# Minibinder mutants against a Clostridia nucleotidyltransferase domain-containing protein

Target sequence: MLNVDNKLPELINFFKARDDIVAVWIVGSYGTKHQTENSDIDLAILFSKEISFFDELDLEVQISDILQTDKVDIINLNKAPLTLQFKTISEGKEIIKKDPIKVADFEEIVLDLYQDHEYFYRKFYEELKERNHHDT

Starting minibinder, 88 residues: SLYKLSLLIRALKKAIRKLKNNGAPLRQIQFFQQRLADAKDHFAEVEENGDDKEAEAFIEEVLPELQPVHRELKQMKPERLLEEELNN

The target site was a helical hydrophobic patch (Phe53, Phe54, Leu57 and Val61) bordered by acidic residues, including Asp40, Glu56, Asp58, Glu60, Asp65, Asp70 and Asp73. The starting binder covered the patch with helices 1 and 3, while basic side chains on helix 1 reached the acidic rim. All structures and outcomes here were computed, and none was verified by measurement.

## 1. L7M/R10P

With L7M/R10P, the binder was predicted to bind far less tightly than the starting design. Binder Leu7 had rested against target Phe54, Asp58 and Val61, while binder Arg10 had formed salt bridges with Asp65 and Asp70. The mutant could not be placed reliably on the target and was dropped. Proline probably disrupted helix 1, although the methionine may also have contributed.

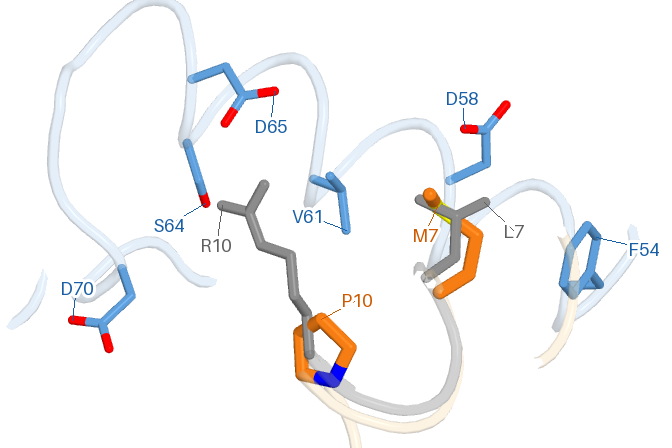
L7M/R10P near target Phe54, Asp58, Val61, Asp65 and Asp70, with old side chains gray, new ones orange and target residues blue. Each close-up shows one of several predicted models, with close polar atoms joined by dashes; the text goes by what most predictions agree on, which may be fewer bonds.

## 2. L81I/L82E

Computed binding for L81I/L82E was essentially unaltered. In the binder's loop, Leu81 had touched target Lys87 and Leu82 had touched target Tyr121. Neither replacement held a lasting contact, but binder Glu79 gained a salt bridge with Lys87. The leucine contacts seemed minor or replaceable, and the starting design was retained.

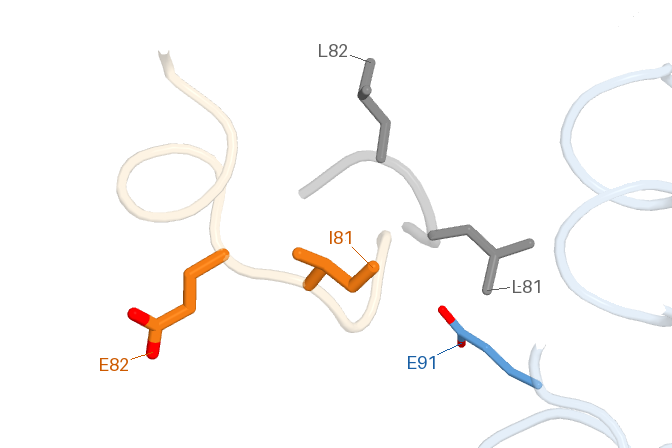
L81I/L82E near target Glu91, with the old binder superimposed on the new pose.

## 3. E85Q

Following E85Q, the modelled binder held the target about as strongly as before. Glu85, in binder helix 4, had only grazed target Lys87 and Tyr114, and the glutamine similarly brushed Lys87 and Glu91. A charge this peripheral apparently mattered little. The mutation was not kept.

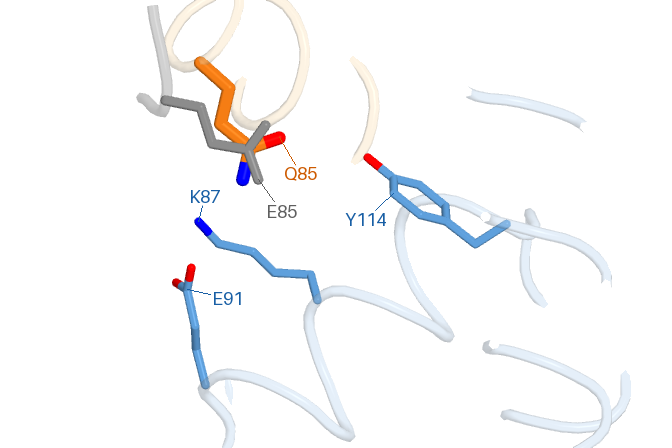
E85Q beside target Lys87, Glu91 and Tyr114.

## 4. Y3L/L63W

Once Y3L/L63W was in the sequence, expected affinity was much lower. Binder Tyr3 had hydrogen-bonded to target Asp58, and binder Leu63 had nestled against Phe53 and Phe54. No dependable binding arrangement emerged, and the pair was discarded. A leucine side chain cannot make that hydrogen bond, and tryptophan may have crowded the phenylalanines, so either mutation could have been responsible.

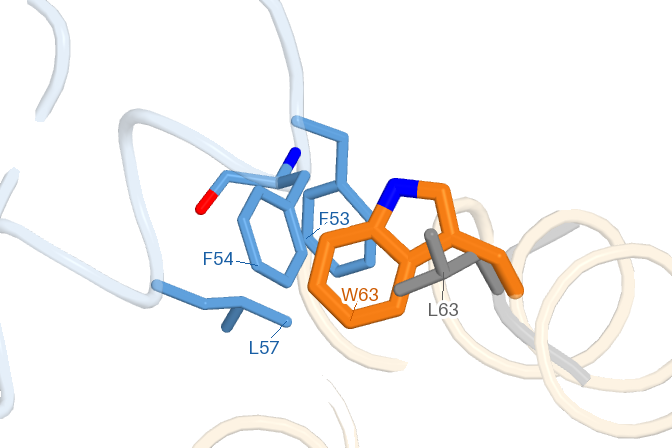
L63W near target Phe53, Phe54 and Leu57, with the mutant superimposed on the earlier design's pose.

## 5. R10L/L66Y

The predicted affinity of R10L/L66Y trailed far behind that of the best design so far, still the starting sequence. Binder Leu10 lost the arginine's salt bridges with target Asp65 and Asp70 and scarcely reached Val61. Binder Tyr66 lay against target Phe53, as the leucine had. Lost charge pairing, extra bulk beside the phenylalanine, or both could explain the drop. Neither mutation was kept.

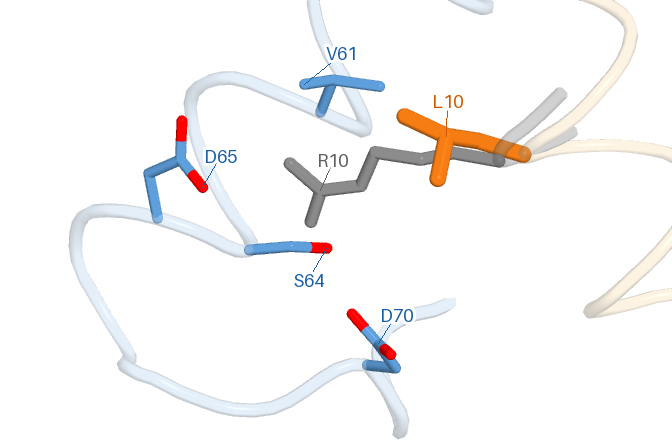
R10L beside target Val61, Ser64, Asp65 and Asp70.

## 6. L63Y/E84D

With L63Y/E84D, the binder appeared in the model to bind less tightly. Binder Leu63 had contacted target Phe53 and Phe54, whereas the tyrosine met Phe54 and Leu57. Binder position 84 had no stable contact in either form. The lost fit against Phe53 was therefore the likelier cause, though it was not isolated, and the pair was dropped.

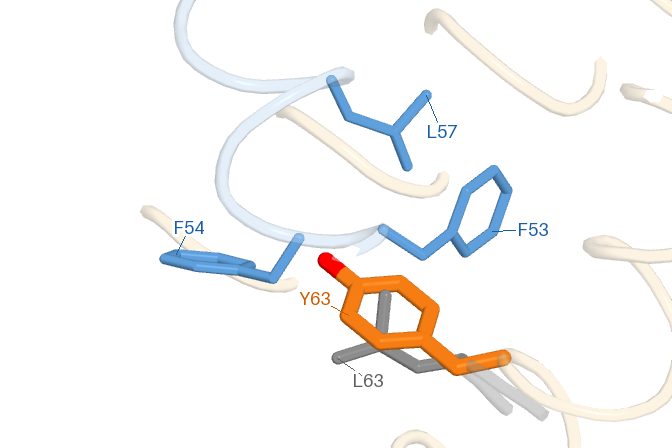
L63Y beside target Phe53, Phe54 and Leu57.

## 7. Q67E

For Q67E, the computation gave tighter binding. Glu67, in binder helix 3, leaned on target Phe53 just as the glutamine had, but one turn along, binder Arg71 gained a salt bridge with target Glu56. The new carboxylate may have helped orient that arginine. Binder Lys14 stopped packing against target Glu60, as it also had in mutants that brought no gain. Q67E was carried forward as the best design so far.

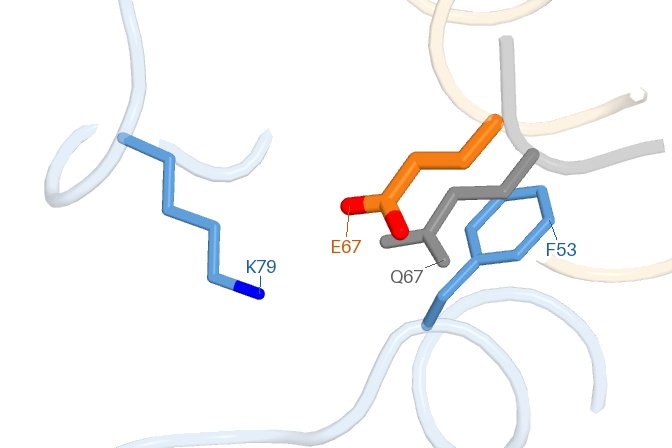
Q67E beside target Phe53 and Lys79.

## 8. R10N/A11H

Following R10N/A11H, the binder was predicted to bind about as strongly as the Q67E design. Binder Asn10 gave up the salt bridges with target Asp65 and Asp70. Where binder Ala11 had touched only target Leu57, the histidine hydrogen-bonded to that residue's backbone and pressed against Leu57, Glu60 and Val61 in a shifted pose. These gains may have offset the loss of the arginine. The pair was not adopted.

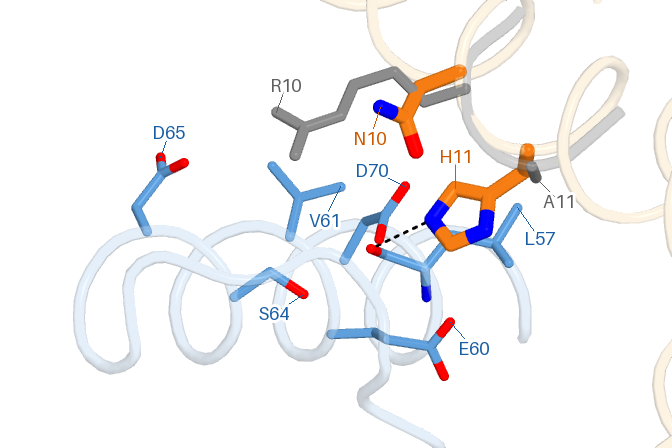
R10N/A11H among target Leu57, Glu60, Val61, Asp65 and Asp70.

## 9. R71Q/L81E

Once R71Q/L81E was introduced, computed affinity was lower. Binder Arg71 had paired with target Glu56, despite lying near the target's positive Lys79, whereas the neutral glutamine found no steady partner. Binder Leu81 had no lasting contact by this stage, and its replacement merely grazed target Gly28. The missing salt bridge was the more plausible cause, and both mutations were dropped.

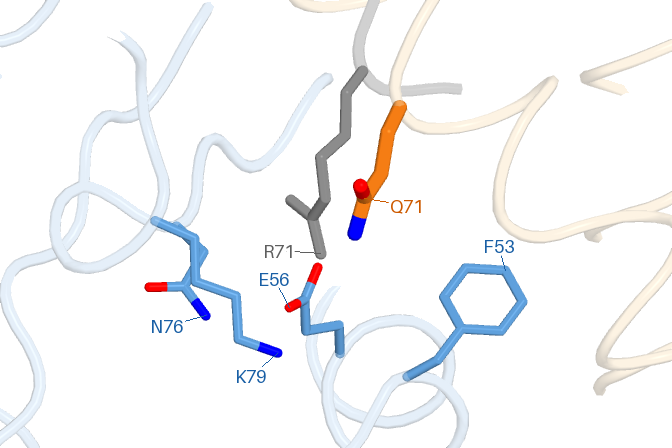
R71Q beside target Phe53, Glu56, Asn76 and Lys79.

## 10. K4W/E79Y

The modelled affinity of K4W/E79Y fell short of that of the best design so far. Tryptophan at binder position 4 lay against target Phe54, as the lysine had, and neither residue at binder position 79 engaged the target consistently. The contacts did not explain the decline. The mutant was set aside.

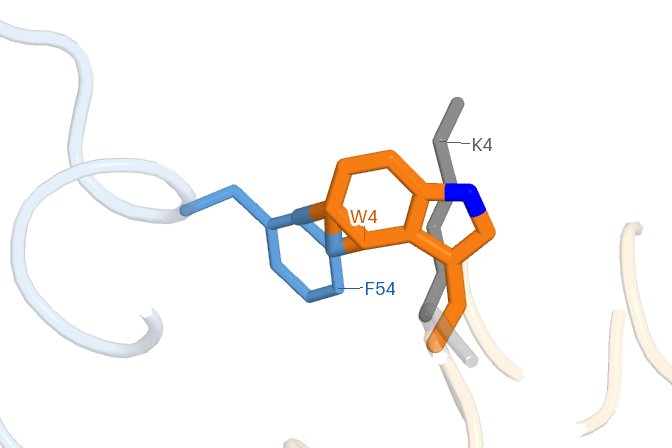
K4W beside target Phe54.

## 11. L66K

With L66K, the binder was expected to bind far less tightly. Binder Leu66 had sat against target Phe53, but the lysine only skimmed Phe53 and Leu57. The binder moved, losing both its His70 contact with target Phe53 and its Arg71 salt bridge with target Glu56. A charge at this hydrophobic patch probably unsettled the seating of helix 3. Leucine was retained.

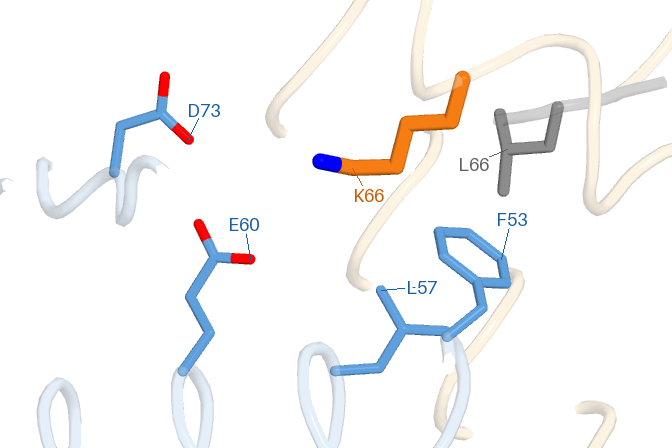
L66K near target Phe53, Leu57, Glu60 and Asp73.

## 12. L82E

Binding computed for L82E was about the same as without it. The pose shifted, but neither leucine nor glutamate at this binder loop position kept hold of the target. As with L81I/L82E, the side chain here seemed to contribute little, and the mutation was not carried forward.

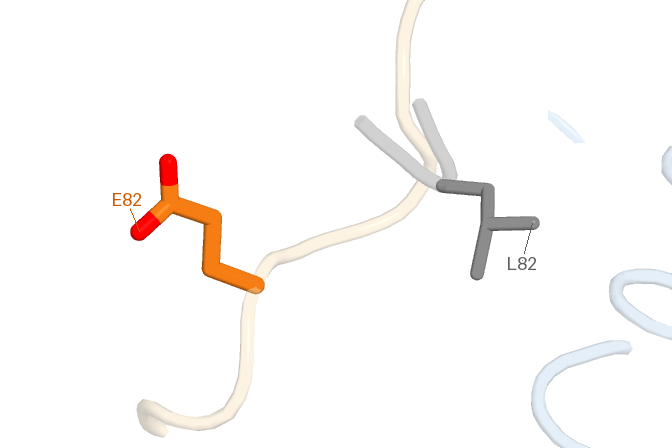
L82E with the old binder superimposed on the new pose and no target residue close enough to draw.

## 13. R71G

Following R71G, the modelled binder held the target more weakly. Glycine removed binder Arg71's salt bridge with target Glu56, along with its proximity to target Lys79. This single mutation agreed with R71Q/L81E, suggesting that the attraction outweighed any repulsion, although glycine may also have loosened helix 3. Arginine stayed.

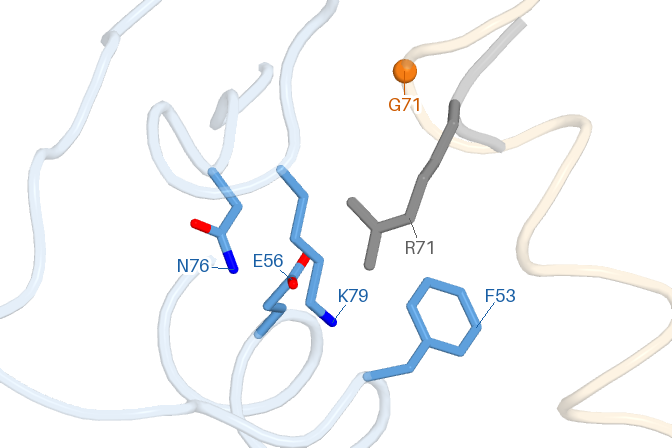
R71G beside target Phe53, Glu56, Asn76 and Lys79.

## 14. A11W

Once A11W was in place, predicted affinity was much lower. Binder Trp11 still contacted target Leu57, but the salt bridge between binder Arg71 and target Glu56 disappeared. The large indole on helix 1 may have disturbed how helix 3 met the target. Histidine had been tolerated here alongside R10N, so space seemed limited rather than absent. Alanine was kept.

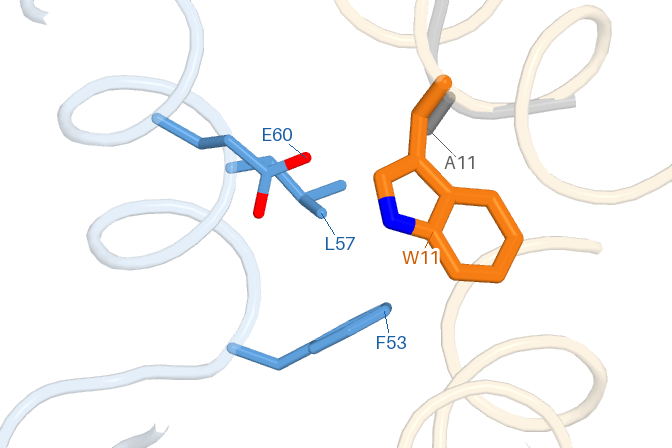
A11W beside target Phe53, Leu57 and Glu60.

## 15. L66Y/H70I

The computed affinity of L66Y/H70I trailed that of the best design so far. Both new binder residues stayed against target Phe53, and the tyrosine also reached Leu57. However, the pose shifted, and binder Lys14 lost a hydrogen bond to the backbone of target Asp70. Both mutants containing L66Y had fared poorly, hinting that leucine fitted better, though tyrosine was never tested alone. The pair was discarded.

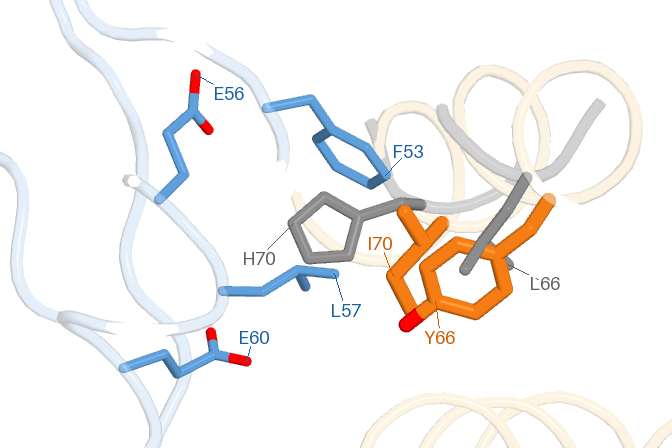
L66Y/H70I beside target Phe53, Glu56, Leu57 and Glu60.

## 16. L7V/K74L

With L7V/K74L, the binder was predicted to bind more tightly. Binder Val7 kept the leucine's contacts with target Phe54, Asp58 and Val61 and added Leu57. Binder Leu74 remained against target Asp73 but gave up the lysine's salt bridge with Glu60 and its hydrogen bond to the Ile74 backbone.

The pose shifted, separating binder Lys18 from target Asp40 and bringing binder Glu79 near the like-charged target Asp42. The shorter valine may have let helix 1 settle onto the hydrophobic patch well enough to outweigh these costs, but neither mutation was tested separately. Both joined Q67E in the best design so far.

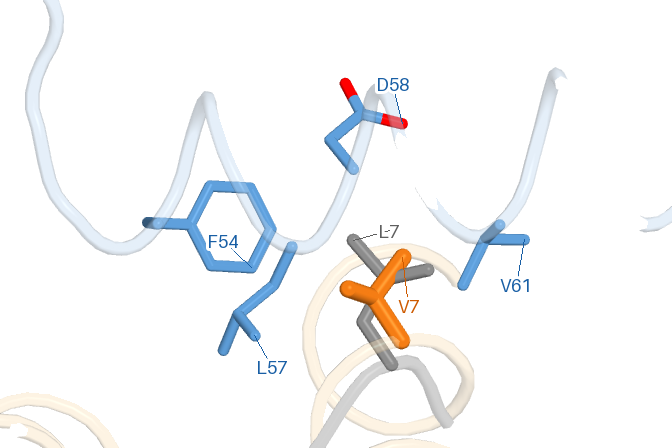
L7V among target Phe54, Leu57, Asp58 and Val61.

## 17. N88V

For N88V, computed binding was effectively unchanged. This was the binder's C-terminal residue, and neither asparagine nor valine made a persistent contact with the target, which probably explained the indifference. The mutation was not kept.

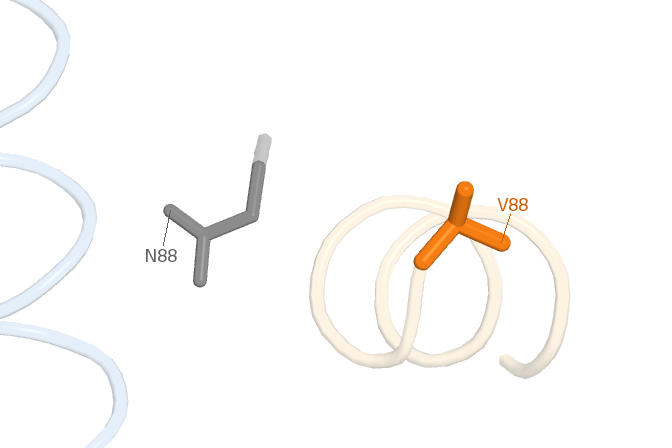
N88V with the old binder superimposed on the new pose and no target residue near enough to show.

## The final design and what the target wants

The best design overall was mutant 16, carrying L7V/Q67E/K74L. It was predicted to bind far better than the starting design, with a confidently modelled interface.

Final sequence: SLYKLSVLIRALKKAIRKLKNNGAPLRQIQFFQQRLADAKDHFAEVEENGDDKEAEAFIEEVLPELEPVHRELLQMKPERLLEEELNN

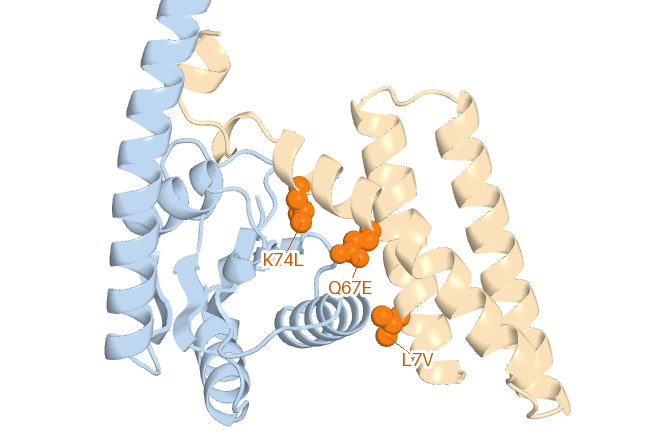
The whole final complex, with the target pale blue, the binder pale orange and side chains that differ from the start as orange spheres.

The predictions favored compact hydrophobic side chains over target Phe53, Phe54, Leu57 and Val61. The binder supplied Val7 and Ala11 from helix 1 and Leu63 and Leu66 from helix 3, flanked by Lys4, Glu67 and His70. Val7 was favored together with binder Leu74, which rested on target Asp73.

Around that patch, the favored design matched the acidic rim with basic or hydrogen-bonding groups. The best-supported pairing was binder Arg71 with target Glu56, which appeared with glutamate at binder position 67. Binder Tyr3, Lys14 and Lys18 met target Asp58, Glu60 and Asp73, respectively, and the binder's Lys77 and Arg80 reached the acidic area around target Asp42. Binder Arg10 paired with target Asp65 and Asp70, and was replaced without predicted loss only alongside A11H.

In the binder, the predictions argued most directly against lysine at 66, tryptophan at 11 and removing Arg71. Paired mutations also cast doubt on proline in helix 1 and large aromatics at 4, 63 and 66. The substitutions tried at 81, 82, 85 and 88 offered no predicted gain.